The surface that this nanobody came to cover, on a bacterial YHS domain protein, was made of short helical stretches and neighbouring loops, mixing hydrophobic, polar and charged side chains. All structures and binding effects described here were computed, not measured.

Target: MTTDSHDPLHDNHQEGQLSMTQNHPPELQGHCPVAYFAVGEPMKGDPQFSSTHDGKVYHFANEEAKQEFDTNPDRYIPAYGGQCAFGISIDKEFEACPTNFKIIDGKLHLFLKNDETDALELWNREDEAKCLANADRHWSARR

Starting nanobody: DVQLQASGGGSVQAGGSLRLSCVASQNISRFSLLGWYRQVPGSQRERVALILDGIINYAGSVEGRFTISRDNAKNSIYLQMNNLKPEDSAVYYCRADGSGEYWGQGTQVTVSS

Here is the predicted structure of the unmutated complex.
Amino acid sequence: MTTDSHDPLHDNHQEGQLSMTQNHPPELQGHCPVAYFAVGEPMKGDPQFSSTHDGKVYHFANEEAKQEFDTNPDRYIPAYGGQCAFGISIDKEFEACPTNFKIIDGKLHLFLKNDETDALELWNREDEAKCLANADRHWSARR
Amino acid sequence: DVQLQASGGGSVQAGGSLRLSCVASQNISRFSLLGWYRQVPGSQRERVALILDGIINYAGSVEGRFTISRDNAKNSIYLQMNNLKPEDSAVYYCRADGSGEYWGQGTQVTVSS
């Protein structure tokens, strides 16, 4: 009579492959959203200081910046989902450059910058109040 | 430096058409933004139509009536204005920007009822 003896496989509850590949790269290309306000400059964050807010990942320059964001996220989240404000003012989505920014009415605004175009310069050459009104109108229509 | 020469303005009855032209002294393909703006005395210039990196945008008040276009070989920017209304009366300026900011001298459009 054969006996079927199976030792339970008990080890390594982590044996299954967890995909560490994120489908959501950090916002602002990993730049700290707090640094724009605290230091007035764009600063790369460190992945060890990270938060997720509304399904979006943010990196921070240090633990203090992370704590400030976690307490007051709406203060630091960029306008228009971090897209180019000039682009939104003409109802178009352009990827913004995290180092091309302006704080307007207490809110971080970002702008496209590449070898051919500096949208912050274009923005500053227009009537800012009208650009903001157009961008706000188009953004509201998308929501 | 770049010189922009706007032309094609004039007087027209409501419902009429005009075509504005703007000739640049240099190759317009170097500019990321080309556009037409208009100004009524006492107001800031307002955007009418622009081409930014090949993407065209119109002010809501002119969409469907105005068409911006470009001809790189002629270093020219155009604005075709159809179904003109009295509120379209203004001085129209062309703009080239992105590697320096340049404006045309303006061309008057007057639309009578």
């Amino acid at each position: 009579m054969t006996t079927d003896s199976h030792d339970p496989l008990h080890d390594n509850h982590q044996e299954g492959q967890l995909s560490m590949t994120q489908n959501h790269p950090p916002e602002l290309q990993g730049h700290c959203p707090v640094a724009y306000f605290a230091v007035g400059e764009p600063m790369k964050g460190d992945p060890q200081f990270s938060s997720t807010h509304d399904g979006k990942v943010y990196h921070f320059a240090n633990e203090e910046a992370k704590q400030e964001f976690d307490t007051n996220p709406d203060r630091y989240i960029p306008a228009y989902g971090g897209q180019c404000a000039f682009g939104i003012s003409i109802d178009k989505e352009f990827e913004a450059c995290p180092t091309n920014f302006k704080i307007i009415d207490g809110k971080l605004h970002l702008f496209l910058k590449n070898d051919e175009t500096d949208a912050l310069e274009l923005w500053n050459r227009e009537d800012e109040a009208k650009c903001l009104a157009n961008a706000d109108r188009h953004w509201s229509a998308r929501r | 430096d770049v010189q922009l020469q706007a032309s094609g303005g004039g007087s027209v009855q409501a419902g009429g058409s005009l075509r504005l032209s703007c000739v640049a002294s240099q190759n317009i393909s170097r500019f990321s933004l080309l556009g037409w703006y208009r100004q009524v005395p006492g107001s800031q210039r307002e955007r009418v139509a622009l081409i930014l990196d090949g993407i065209i945008n119109y002010a809501g008040s002119v969409e469907g009536r105005f068409t911006i276009s470009r001809d790189n070989a002629k270093n020219s920017i155009y604005l075709q204005m159809n179904n003109l209304k009295p509120e379209d009366s203004a001085v129209y300026y062309c703009r080239a920007d992105g590697s320096g900011e340049y404006w045309g001298q303006g061309t008057q459009v007057t639309v009578s009822s």

Numbering runs sequentially along each chain, without an antibody scheme. Each round altered the template, the best design so far, beginning with a nanobody that could not be placed reliably on the target.

### Round 1: positions 33 and 98

L to R at position 33 (CDR1), with G to S at position 98 (CDR3), was predicted to impair binding. Neither design docked convincingly, so no contacts explained the result, and the template stayed.

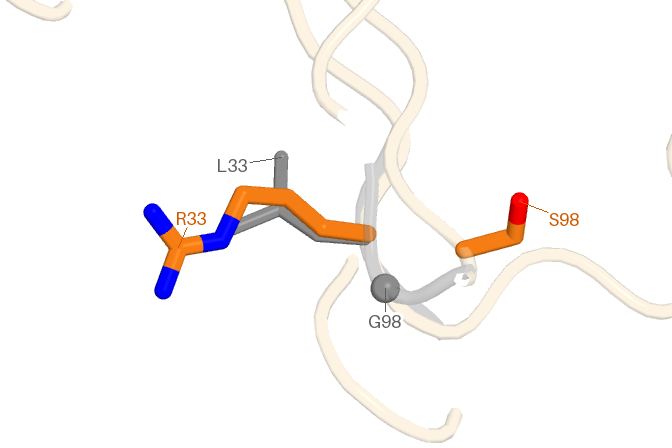
L to R at 33 and G to S at 98, old binder overlaid on the new pose, with old side chains gray, new ones orange and no target residue (blue in close-ups) near enough to draw. In every panel, a dashed line is a polar contact in that particular model; the text counts only contacts that most of the models share.

### Round 2: position 53

D to F at position 53 (CDR2) was predicted to impair binding and was dropped. An aromatic ring replaced an acid, but the pose remained too uncertain to interpret.

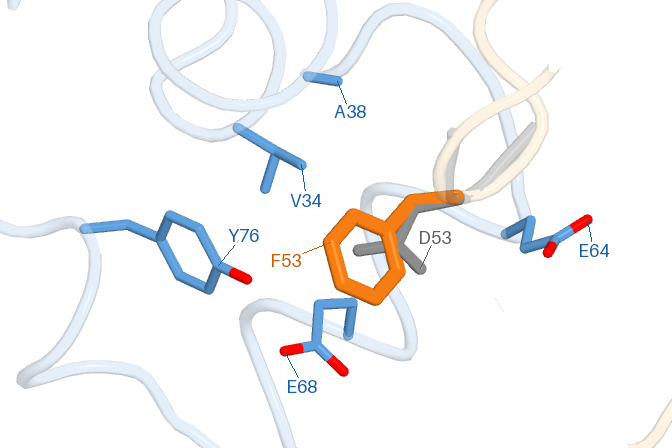
D to F at 53, old binder overlaid on the new pose, near target V34, A38, E64, E68 and Y76.

### Round 3: positions 52 and 57

With L to A at position 52 and N to V at position 57, both in CDR2, binding was predicted to suffer. No dependable pose emerged to show why, and neither change was kept.

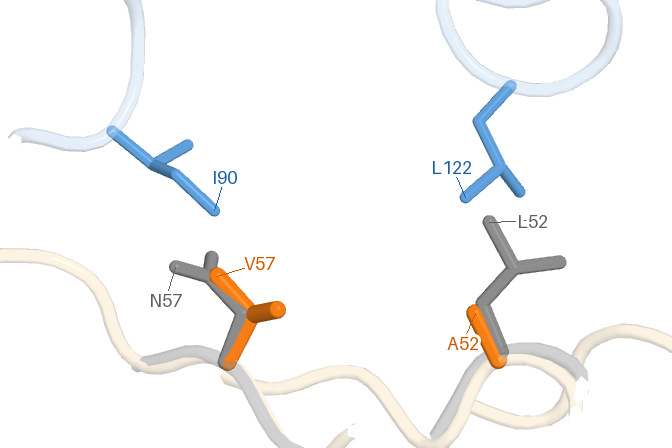
L to A at 52 and N to V at 57, old binder overlaid on the new pose, near target I90 and L122.

### Round 4: positions 53 and 57

D to Q at position 53 and N to T at position 57 were predicted to improve binding greatly, giving a new template. A credible pose appeared: Q53 hydrogen-bonded to target N114 and T117, while T57 lay against target I90 and bonded to its backbone. A longer, neutral amide plausibly suited that polar loop, though the two changes shared the credit.

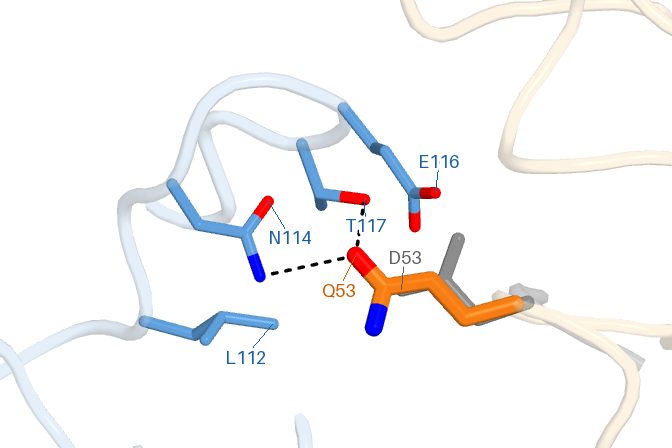
D to Q at 53, beside target L112, N114, E116 and T117.

### Round 5: positions 95 and 100

R to S at position 95 and G to S at position 100, both in CDR3, were predicted to impair binding severely and were discarded. R95 had formed a salt bridge with target E126, whereas G100 only grazed target R125. The variant had no reliable pose, perhaps because serine could not replace that charge pair.

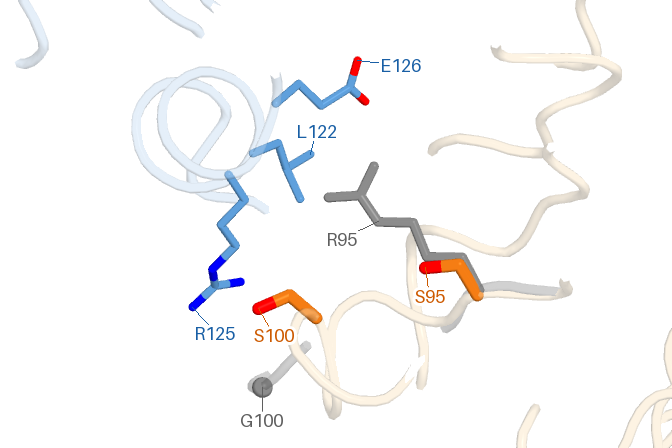
R to S at 95 and G to S at 100, overlaid on the earlier pose near target L122, R125 and E126.

### Round 6: positions 57 and 97

Combining T to L at position 57 with D to W at position 97 (CDR3) was predicted to impair binding sharply, leaving the template unchanged. T57 had hydrogen-bonded to the backbone of target I90; D97 had rested on target L122 and formed a salt bridge with R125. Removing the hydroxyl, the charge or both may explain why the pose became uncertain.

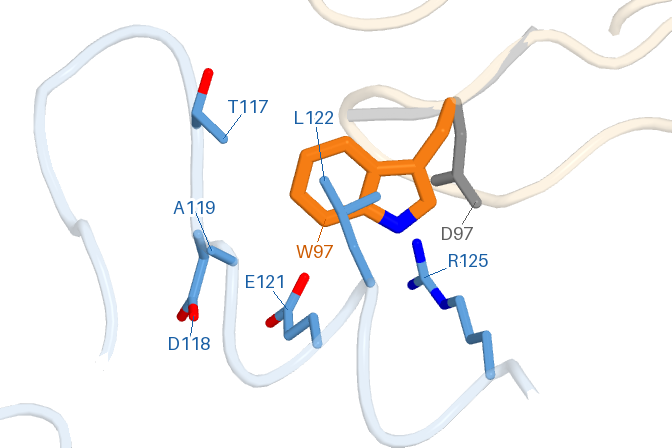
D to W at 97, overlaid on the earlier pose among target T117, A119, E121, L122 and R125.

### Round 7: position 56

I to E at position 56 (CDR2) was predicted to improve binding and was adopted. Both side chains merely brushed target K92, so any attraction to it was probably loose. Elsewhere, binder L33, L52 and Q53 gained packing on target F86, L122 and F94 respectively, while binder S32 lost its bonds to E116 and T117. The benefit may have been indirect.

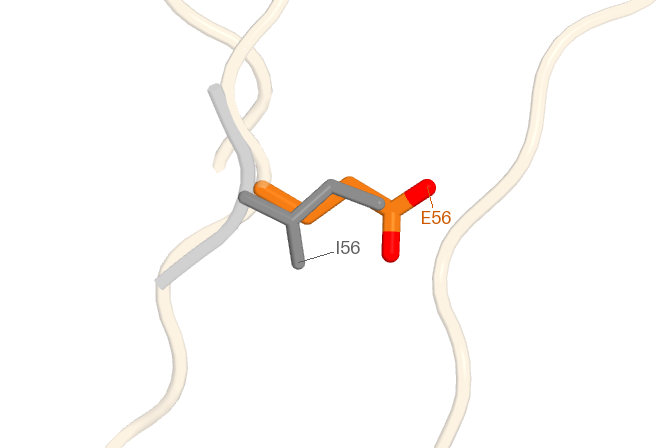
I to E at 56, with no target residue near enough to draw.

### Round 8: positions 52 and 98

L to F at position 52, with G to A at position 98, left predicted binding about the same, and the template stood. F52 retained leucine's contacts with target F86, F94 and L122 and also reached I90, L112 and T117. Position 98 stayed at the fringe, near target E121 and R125. Broader packing brought no net gain here.

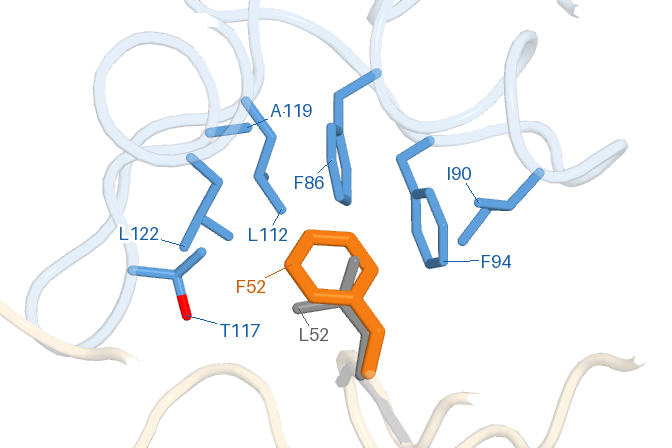
L to F at 52, amid target F86, I90, F94, L112, T117, A119 and L122.

### Round 9: positions 29, 52 and 55

S to D at position 29 (CDR1), L to F at position 52 and I to D at position 55 (CDR2) were together predicted to improve binding, and all entered the template. F52 again spread across the hydrophobic patch. D55 stayed against target K92, whose charge may favor an acid, but lost isoleucine's contact with F94. Position 29 made no lasting contact before or after. No single change could be credited.

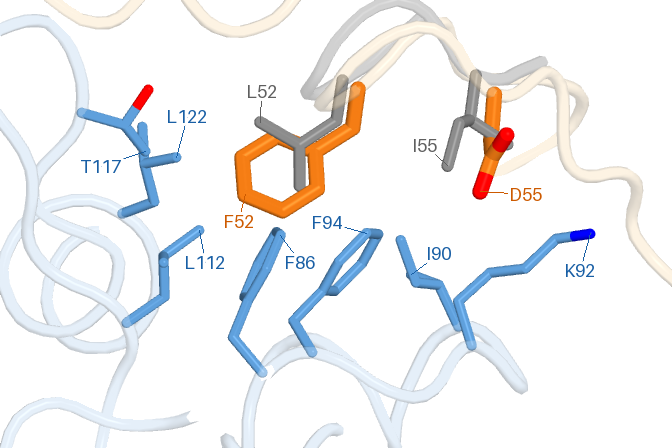
L to F at 52 and I to D at 55, near target F86, I90, K92, F94 and L122.

### Round 10: positions 53 and 57

Reverting Q to D at position 53 and T to N at position 57 was predicted to impair binding heavily, so both reversions were rejected. D53 formed a salt bridge with target K92 but lacked glutamine's hydrogen bond to T117 and packing on L112. N57 touched target I90 and bonded to its backbone, but lost threonine's contact with K92. The new bonds apparently could not compensate.

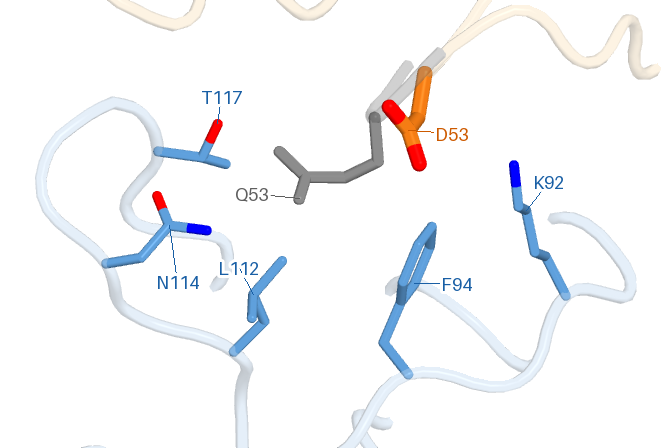
Q to D at 53, near target K92, F94, L112, N114 and T117.

### Round 11: positions 98 and 101

Predicted binding improved with G to A at position 98 and E to T at position 101 (CDR3), and both were carried forward. A98 and T101 only skimmed target R125, against which E101 had packed. Binder S99 gained a backbone hydrogen bond to R125 and Q53 bonded to N114, although binder R47 lost its bonds to S89. The CDR3 loop may have settled differently.

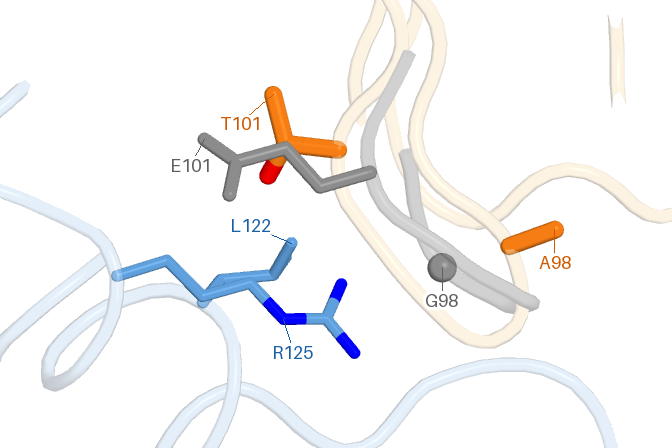
G to A at 98 and E to T at 101, near target L122 and R125.

### Round 12: positions 52 and 99

F to L at position 52, with S to T at position 99 (CDR3), was predicted to impair binding substantially and was set aside. T99 preserved the backbone bond to target R125, but L52 no longer reached target I90 or T117. Reduced packing was a plausible cause, although leucine and phenylalanine had fared similarly in round 8, and T99 may have contributed.

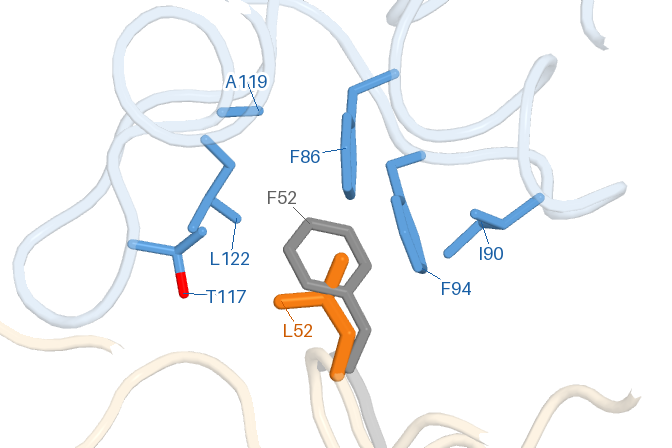
F to L at 52, amid target F86, I90, F94, T117, A119 and L122.

### Round 13: positions 30 and 50

R to H at position 30 (CDR1) and L to P at position 50 (CDR2) were predicted to improve binding, and the template took both. H30 added a hydrogen bond to target E116, on which arginine had only packed. Position 50 remained marginal to target I90, while binder R47 regained its bonds to S89. Histidine's bond or a loop reshaped by proline could have helped.

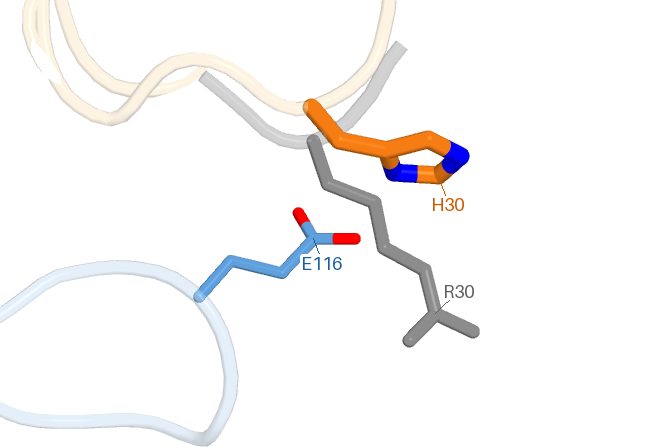
R to H at 30, beside target E116.

### Round 14: position 100

G to M at position 100 made little difference to predicted binding and was not retained. Like glycine, methionine scarcely met target R125, suggesting room but nothing to grip.

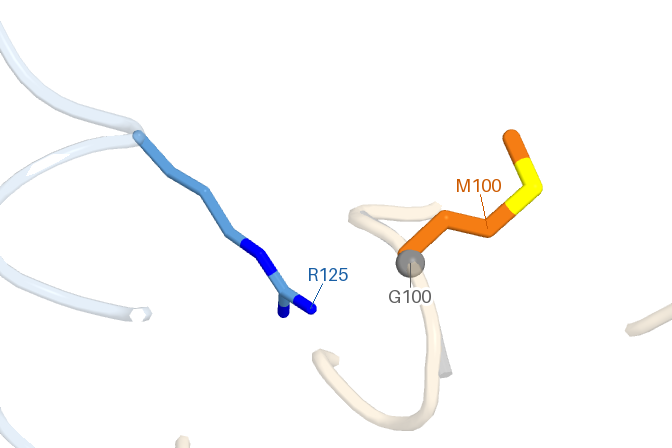
G to M at 100, near target R125.

### Round 15: positions 33 and 52

L to E at position 33, with F to L at position 52, was predicted to impair binding drastically, and the template stayed. L33 and F52 had both pressed on target F86 and L122, and the variant lacked a trustworthy pose. Placing an acid on this oily patch while shrinking its neighbour probably undermined the interface.

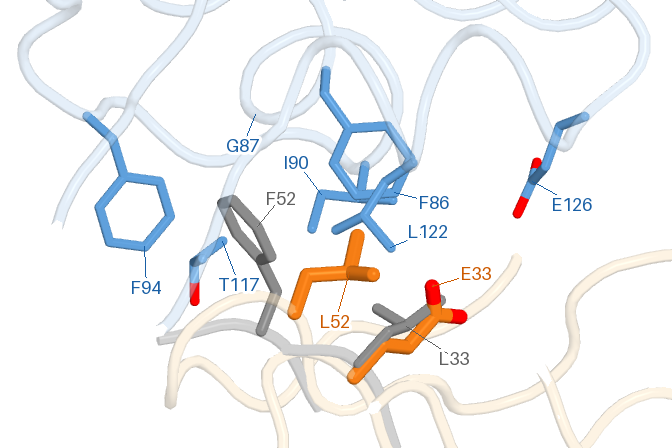
L to E at 33 and F to L at 52, overlaid on the earlier pose near target F86, I90, F94, L122 and E126.

### The resulting design

The best design came from round 13. It had a confidently modelled interface and was predicted to bind far better than the starting nanobody.

Final nanobody: DVQLQASGGGSVQAGGSLRLSCVASQNIDHFSLLGWYRQVPGSQRERVAPIFQGDETYAGSVEGRFTISRDNAKNSIYLQMNNLKPEDSAVYYCRADASGTYWGQGTQVTVSS

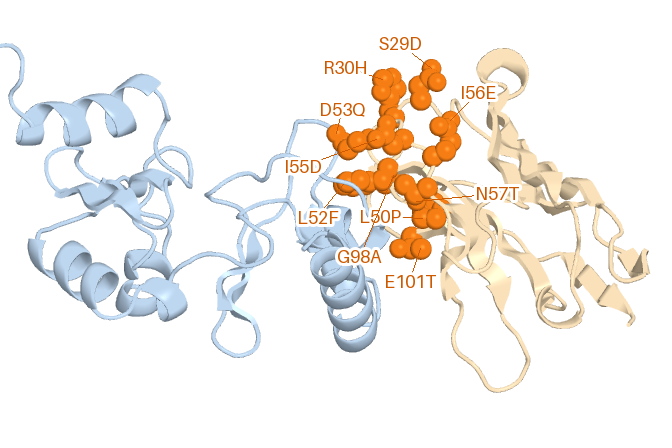
The whole final complex, target pale blue and binder pale orange, with side chains that differ from the start as orange spheres.

The predictions favored a hydrophobic centre ringed by polar partners. Binder F52 and L33 covered the patch around target F86 and L122, with the aromatic ring extending to I90 and F94. Around them, a neutral amide at binder position 53 bonded to target N114 and T117, threonine at 57 lay against I90 and K92, and histidine at 30 bonded to E116. Opposite charges paired binder R95 and framework R47 with target E126, and binder D97 with R125, which also bonded to the backbone of A98 and S99. Framework Y37 and Q44 added hydrogen bonds to target E126 and K130, and an acid was favored at the peripheral binder position 56.

The predictions argued against charge at 33, a smaller side chain at 52, aspartate or phenylalanine at 53, and removing the charges at 95 or 97. Most of these warnings came from paired changes, so they applied more firmly to the combinations than to any one residue.